A binder for this site on a DUF3368 domain-containing protein from Bacteroidota faced a mixed chemical problem. The surface combined strand edges, whose backbone groups needed hydrogen-bond partners, with oily patches bordered by charged side chains. Covering the oily parts meant accommodating those polar groups too.

The target sequence was: MPDQEKQIEQIDWIKVKAPQDQGMIVQLLEKIGLGEAESIVLAMEEQAKYLIIDEYKGRMIADSYGIKIVGILGVLIQAKQKGAISAAKPHIDQLIEIGFRLDKKLIERVLKGLGEL

The starting binder, a 64-residue miniprotein, was: MSEEEEEKAVDALLGVAEGRGIVVEEKDGKNKNVMPPFKAKKTKKSRRKARLLMEILYAAFYDN

Predicted structure:
């Protein structure tokens, strides 16, 4: 039986918000998928500090709009460097488990640079 | 956060696991993760995926 009481209350740091500029989304759909298009438009509307995105075409388009981008491995590098996590490897393993497609050679370079190989 | 809002957050996390982006904004010196809405198939496996992604994001941004 699921525990219904507290499973997701600790996610109040996550905000769900639809992008408003549907015309721009339609234009972007000619080049990228809906998820990437919505994320890019939302990033512009929110004046994002940065956009976490790993899909190649989405990254290139976001960059062309001047949006600061970072990949999920870059997030983990920063988290370890500031001491928020003690190791990146367990988190990378979890990302692969949940379906992130990550280049094995890039993973090896990241782990080597962090002293975890 | 209402139960409805929490379920929308789980849906959005599953969208990110499928390749959607995460918008990071800074407000009052703290980061917030902003995501577009997504409607996901909810299974035991998919809910576990959302939990794992949530734990990674929390560790990276909020576990000081």
């Amino acid at each position: 039986m699921p525990d219904q009481e507290k499973q997701i209350e600790q996610i109040d740091w996550i905000k769900v918000k639809a992008p408003q500029d549907q015309g721009m989304i339609v234009q972007l759909l000619e080049k990228i998928g809906l998820g990437e298009a919505e994320s890019i438009v939302l990033a512009m509307e929110e004046q994002a500090k940065y956009l976490i995105i790993d899909e190649y075409k989405g990254r290139m388009i976001a960059d062309s709009y001047g949006i600061k981008i970072v990949g999920i491995l870059g997030v983990l590098i920063q988290a370890k460097q500031k001491g928020a996590i003690s190791a990146a490897k367990p988190h990378i393993d979890q990302l692969i488990e949940i379906g992130f497609r990550l280049d094995k050679k890039l993973i090896e370079r990241v782990l080597k640079g962090l002293g975890e190989l | 956060m209402s139960e409805e809002e929490e379920e929308k957050a789980v849906d959005a996390l599953l969208g990110v696991a499928e390749g959607r982006g995460i918008v990071v904004e800074e407000k009052d010196g703290k980061n917030k993760n902003v995501m577009p809405p997504f409607k996901a198939k909810k299974t035991k496996k998919s809910r576990r995926k959302a939990r794992l992604l949530m734990e990674i994001l929390y560790a990276a941004f909020y576990d000081n």

All structures and binding effects described here were computed, and none was measured.

The binder began with two strands paired against the target's backbone, its first helix beside the target's Ile11 and Ile14, and its second helix running from the target's Ile98 to Trp13. Each trial mutated the working design, the best binder up to that point.

Trial 1, Tyr62→Phe, ranked about level with the starting design. Either ring, just past the second helix, rested against the target's Trp13, so the hydroxyl seemed dispensable. Tyr62 stayed.

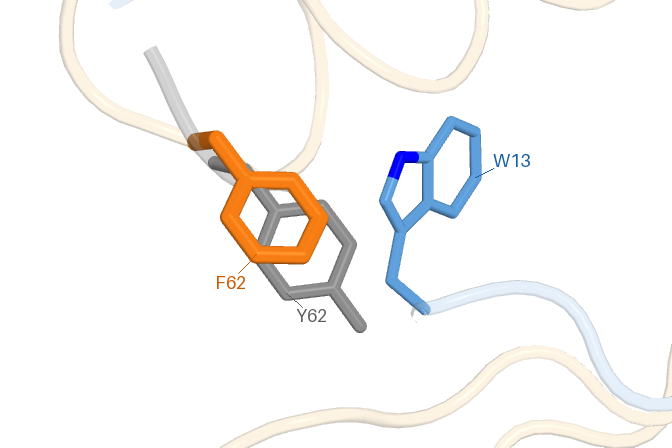
Tyr62→Phe beside the target's Trp13, with the old side chain gray, the new one orange and target residues blue. Dashes in these pictures mark polar contacts in a single prediction; the text goes by what most predictions agree on, which may be fewer bonds.

In trial 2, Ile22→Ser left predicted binding essentially unchanged and was not kept. Serine preserved this first-strand position's backbone hydrogen bonding and contact with the target's Ile52. The main chain apparently mattered more here than a large hydrophobic side chain.

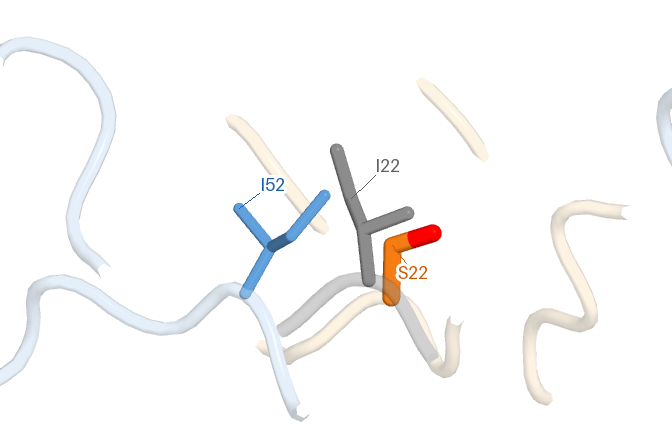
Ile22→Ser with the target's Ile52.

Trial 3 combined Gly21→Ile, Val24→Met and Met35→Phe and was predicted to bind far more weakly. The two strand positions, 24 and 35, kept their contacts. In the loop, Ile21 lost glycine's backbone hydrogen bond to the target's Ser39 and pressed against that residue, Glu36, Leu51 and Ile53. Crowding was plausible, though no mutation was isolated.

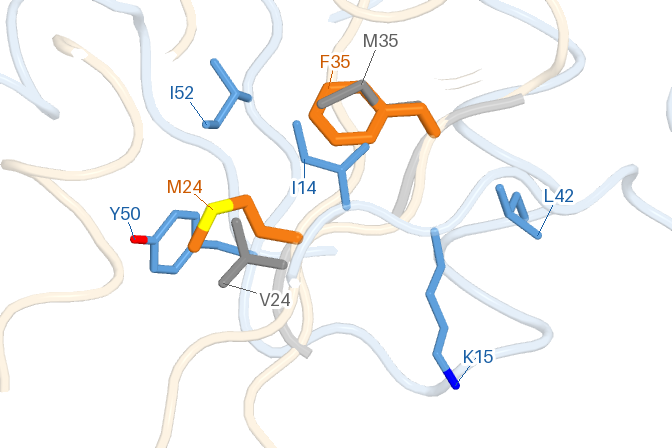
Val24→Met and Met35→Phe among the target's Ile14, Lys15, Leu42, Tyr50 and Ile52.

Ala9→Phe, in trial 4, was predicted to impair binding. Alanine in the first helix had touched the target's Ile11, and the ring reached Ile14 as well. However, the binder's Leu13 lost Ile14, and its Asn33 lost backbone pairing with the target's Trp13. The added bulk seemed to displace existing interactions.

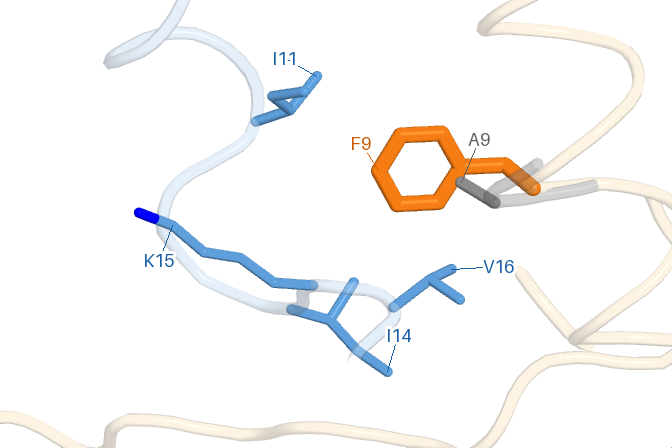
Ala9→Phe near the target's Ile11, Ile14, Lys15 and Val16.

With Glu6→Ser, Ala9→Arg and Pro37→Gly, trial 5 ranked lower. Ser6 removed a likely repulsion with the target's Glu9 but gave up contact with Ile8. Arg9 hydrogen-bonded to the target's backbone at Glu9, Ile11 and Ile14, while Gly37 largely surrendered proline's hold on Val16 and Ala18. The new hydrogen bonds evidently did not offset the combined costs.

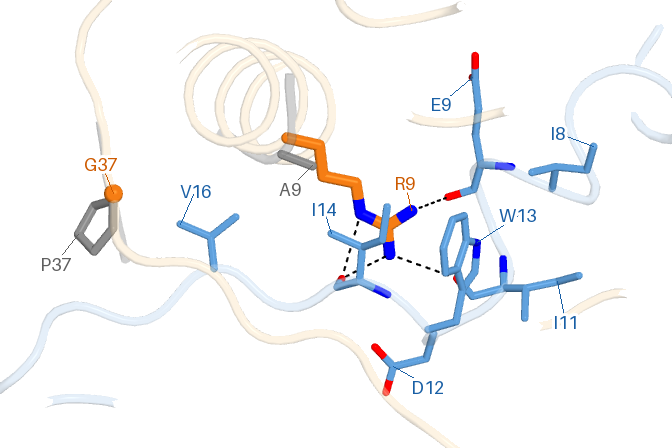
Ala9→Arg and Pro37→Gly with the target's Glu9, Ile11, Ile14 and Val16.

Trial 6 introduced Glu26→Ser, Asn31→Leu and Met54→Phe, together predicted to destabilize the complex. Positions 26 and 31 had only grazed the target's Lys49. In the second helix, Phe54 kept the target's Trp13 but traded Ile11 for Ile14. The binder shifted, breaking the salt bridge from its Arg20 to the target's Glu38 and the bond from its Gly21 to Ser39, which may have explained the decline.

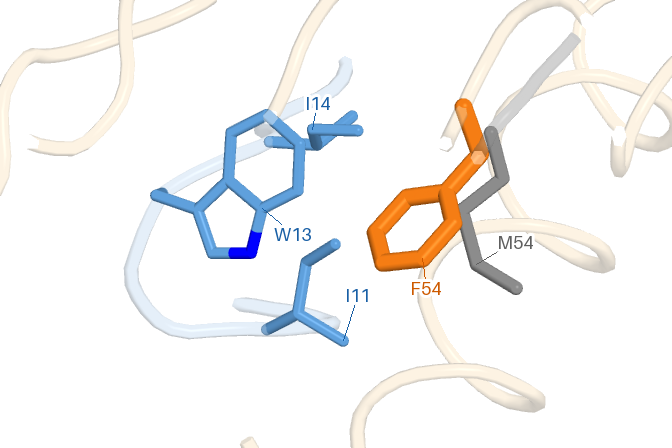
Met54→Phe beside the target's Ile11, Trp13 and Ile14.

Ile22→Val made no appreciable difference to the ranking in trial 7. Like serine, valine maintained the backbone pairing and contact with the target's Ile52, again suggesting a tolerant position. Ile22 remained.

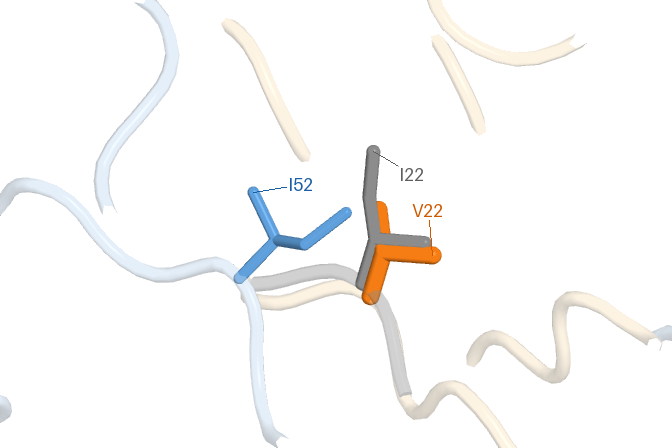
Ile22→Val against the target's Ile52.

Trial 8, carrying Ala12→Ile, Leu57→Ile and Ala59→Gly, ranked far lower. Ile12 gained contact with the target's Ile14 and Val16, but the binder's Leu13 and Asn33 suffered losses resembling those in trial 4. Ile57 still met the target's Trp13, and Gly59 stayed peripheral. Crowding by the first helix could have contributed, as could glycine's poor helix propensity in the second.

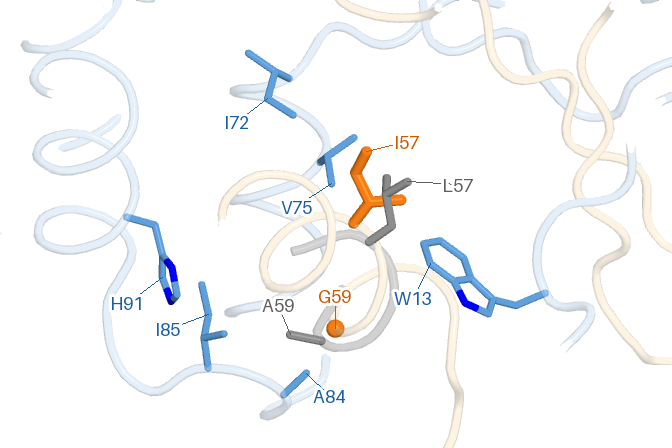
Ala59→Gly and Leu57→Ile with the target's Trp13, Val75, Ala84 and Ile85.

In trial 9, Asp63→Pro was predicted to improve binding. Aspartate in the binder's tail had only brushed the target's Ala84, whereas proline settled against it. An uncharged, rigid ring probably suited that small nonpolar side chain better than a carboxylate did. Pro63 entered the working design.

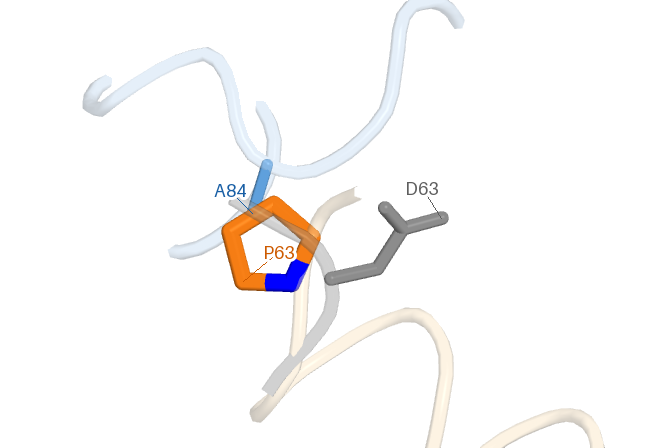
Asp63→Pro next to the target's Ala84.

Glu3→Met, Gly21→Leu and Leu57→Gly were predicted to destabilize the complex greatly in trial 10. Position 3 had no lasting target contact either way. Leu21 exchanged the hydrogen bond to the target's Ser39 for backbone pairing with Lys17, and Gly57 nearly let go of the target's Trp13. The binder moved and lost its Arg20 salt bridge. Either the bulkier loop or the stripped helix could have been responsible.

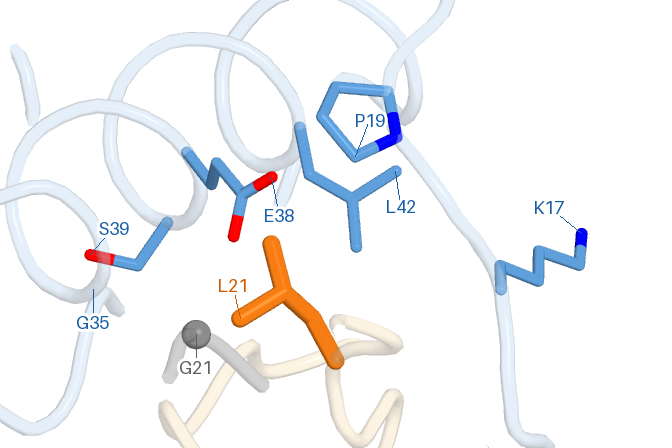
Gly21→Leu near the target's Lys17, Pro19, Glu38, Ser39 and Leu42, with the old binder laid onto the new pose.

Trial 11 made Phe61→Tyr and was predicted to bind much more weakly. At the end of the second helix, phenylalanine had nestled among the target's Tyr50, Ile52 and Val75. Tyrosine contacted only Trp13, and the binder's Glu25 lost its salt bridge to the target's Lys15. In this background, losing the ring's hydrophobic seat was the likely cost.

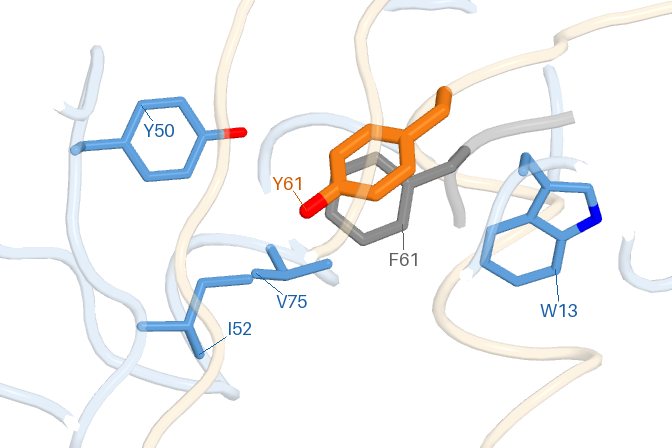
Phe61→Tyr among the target's Trp13, Tyr50, Ile52 and Val75.

Trial 12, Asn33→Ile, ranked much the same as the working design and was not adopted. Isoleucine kept the second strand's backbone bonds to the target's Trp13 and Lys15 and added contact with Ile14. The binder's Met35 lost Ile14, however, so the exchange may have been even.

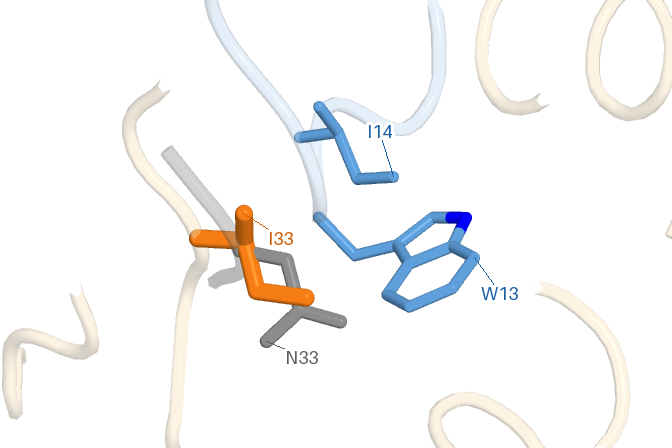
Asn33→Ile beside the target's Trp13 and Ile14.

Gly21→Arg, Glu26→Asp and Tyr58→Asp sent trial 13 far down the ranking. The binder adopted a different pose, in which Arg21 paired with the backbone of the target's Lys17 and formed a salt bridge with Glu38, but lacked the bond to Ser39. The shorter Asp26 lost the salt bridge that glutamate by then made with the target's Lys49, and Asp58 put a charge against Trp13. Any of these could have hurt.

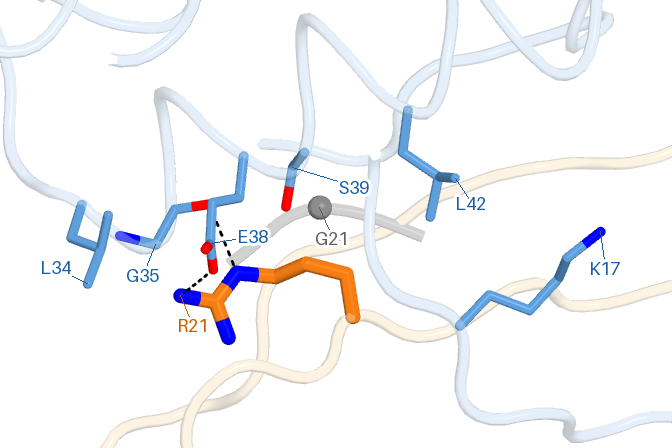
Gly21→Arg near the target's Lys17, Glu38 and Ser39, with the old binder laid onto the new pose.

Trial 14 brought together Asp28→Asn, Asn33→Ile and Phe61→Tyr and was predicted to bind more tightly. Position 28 had no stable target contact before or after, and Ile33 again added the target's Ile14. This time Tyr61 kept phenylalanine's place among the target's Tyr50, Ile52 and Val75, also reaching Trp13 and hydrogen-bonding to Gln78. Since neither Ile33 nor Tyr61 had helped alone, the gain appeared to depend on the combination. All three joined the working design, which retained Pro63 although its Ala84 contact was lost.

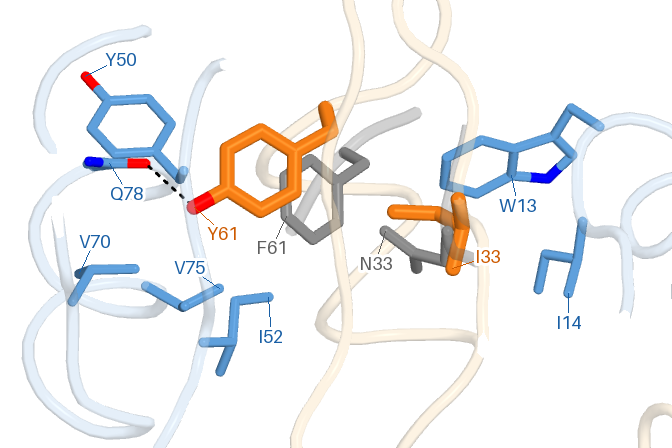
Phe61→Tyr and Asn33→Ile with the target's Trp13, Ile14, Tyr50, Ile52, Val75 and Gln78.

The reversion Tyr61→Phe, in trial 15, was predicted to impair binding severely. The ring lost the hydrogen bond to the target's Gln78 and touched only Trp13, as tyrosine had in trial 11. Tyrosine therefore mattered in this background and was kept. Both trials suggested that the decisive feature was whether the ring sat among the target's Tyr50, Ile52 and Val75, although the contacts did not explain why the preferred residue switched.

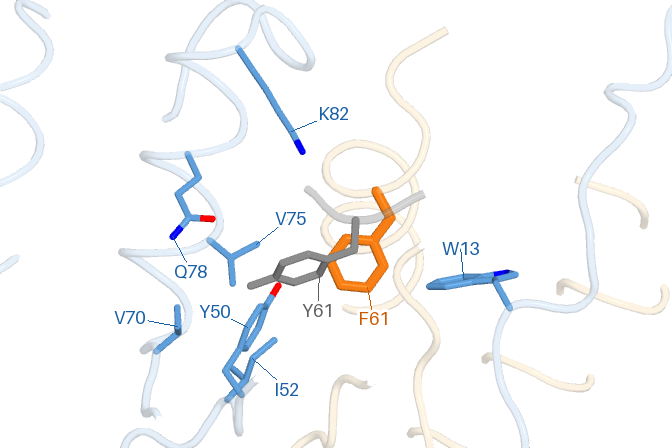
Tyr61→Phe with the target's Trp13, Tyr50, Ile52, Val75 and Gln78.

In trial 16, Glu25→Ile, Leu53→Lys and Tyr58→Glu ranked much lower. Ile25 relieved a like-charge approach to the target's Glu46 but sacrificed the salt bridge to Lys15. In the second helix, Lys53 still met the target's Phe100, while Glu58 kept Trp13 and lost Gln10. Placing charges against aromatic surfaces may have compounded the loss of the ion pair.

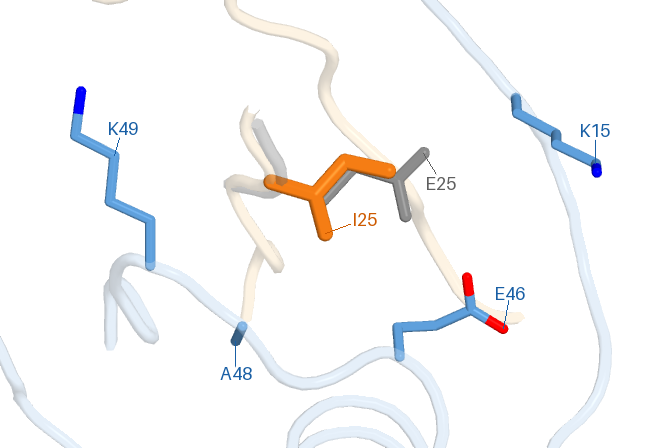
Glu25→Ile near the target's Lys15, Glu46, Ala48 and Lys49.

Pro37→Trp was predicted to weaken binding in trial 17. In the loop after the second strand, proline had lain along the target's Val16, Lys17 and Ala18. Tryptophan kept Val16 but traded the others for Glu5. Together with the glycine in trial 5, this suggested that proline's compact, rigid shape fitted here.

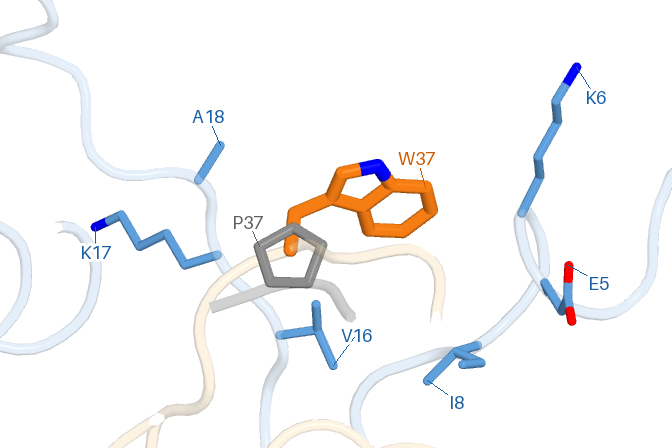
Pro37→Trp with the target's Glu5, Val16, Lys17 and Ala18.

Trial 18 reversed a charge with Lys45→Glu, leaving the predicted stability of the complex about the same. Lysine in the second helix had only skimmed the target's Glu97, and glutamate made no persistent contact. The position was probably too peripheral for its charge to matter, and Lys45 stayed.

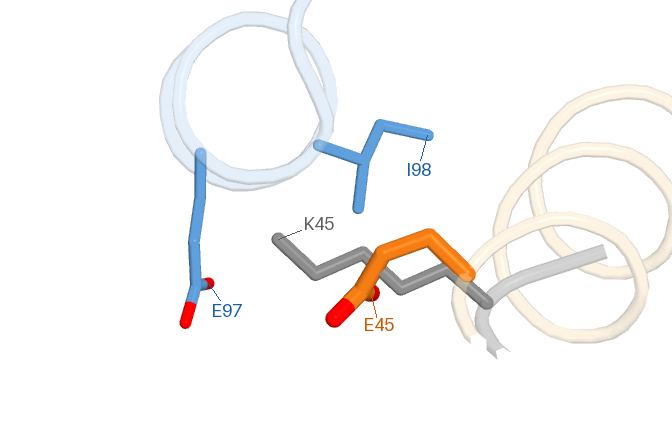
Lys45→Glu near the target's Glu97 and Ile98.

Trial 19 combined Ala9→Tyr, Glu26→Ala and Leu53→Ala and was predicted to bind far more weakly. Where alanine had made only glancing contacts, Tyr9 pressed against the target's Asp12, Trp13 and Ile14. Ala26 lost the salt bridge to the target's Lys49, and Ala53 no longer reached Phe100. The pose shifted, breaking the backbone bonds from the binder's Gly21 and Ile22. Added bulk and lost contacts may both have contributed.

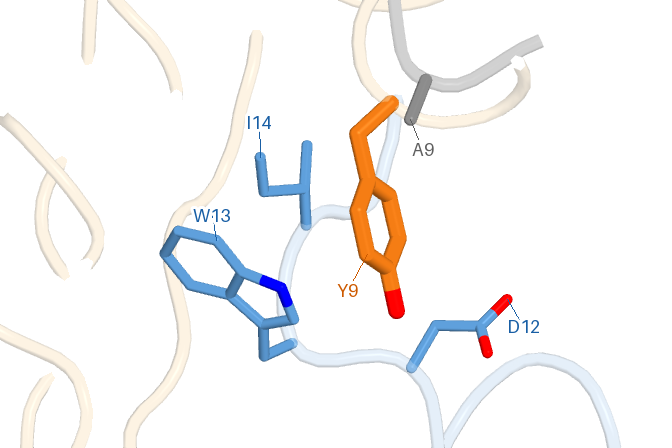
Ala9→Tyr beside the target's Asp12, Trp13 and Ile14, with the old binder laid onto the new pose.

The best design overall came from trial 14 and carried Asp28→Asn, Asn33→Ile, Phe61→Tyr and Asp63→Pro. It ranked far higher than the start, and its interface was predicted with confidence.

Its sequence was: MSEEEEEKAVDALLGVAEGRGIVVEEKNGKNKIVMPPFKAKKTKKSRRKARLLMEILYAAYYPN

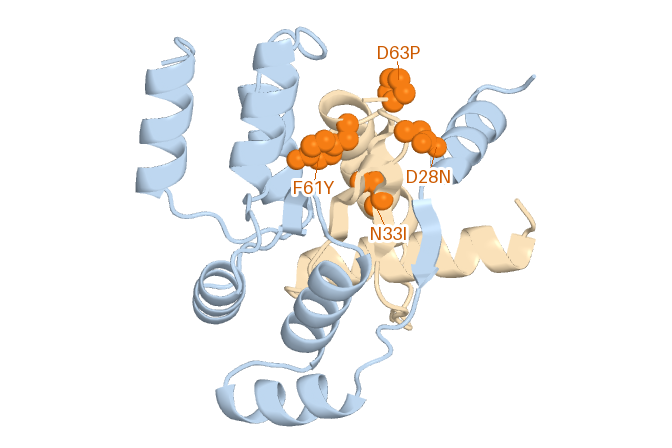
The whole final complex, with the target pale blue, the binder pale orange and side chains that differ from the start as orange spheres.

The predictions favored a binder anchored by backbone pairing, with its positions 22 and 24 bonded to the target's Ile52, Lys49 and Tyr50, and its positions 33 and 35 to Trp13, Lys15 and Lys17. Side chains at 22 and 33 could vary. The clearest side-chain preference was for an aromatic ring at binder position 61, seated among the target's Tyr50, Ile52 and Val75. Alongside Asn28 and Ile33, that meant tyrosine, which also bonded to the target's Gln78. Proline was favored at binder positions 37 and 63.

With less direct support, the predictions favored hydrophobic or aromatic side chains at binder positions 53, 57 and 58, facing the target's Phe100 and Trp13. They also favored keeping the binder's Arg20, Glu25 and Glu26 opposite the target's Glu38, Lys15 and Lys49. Bulk at binder positions 9 and 21 was best avoided, since every design that enlarged either ranked lower, although only Phe9 was tested alone. Above all, the predictions disfavored buying new contacts at the expense of the backbone pairing or the seat of the ring at 61.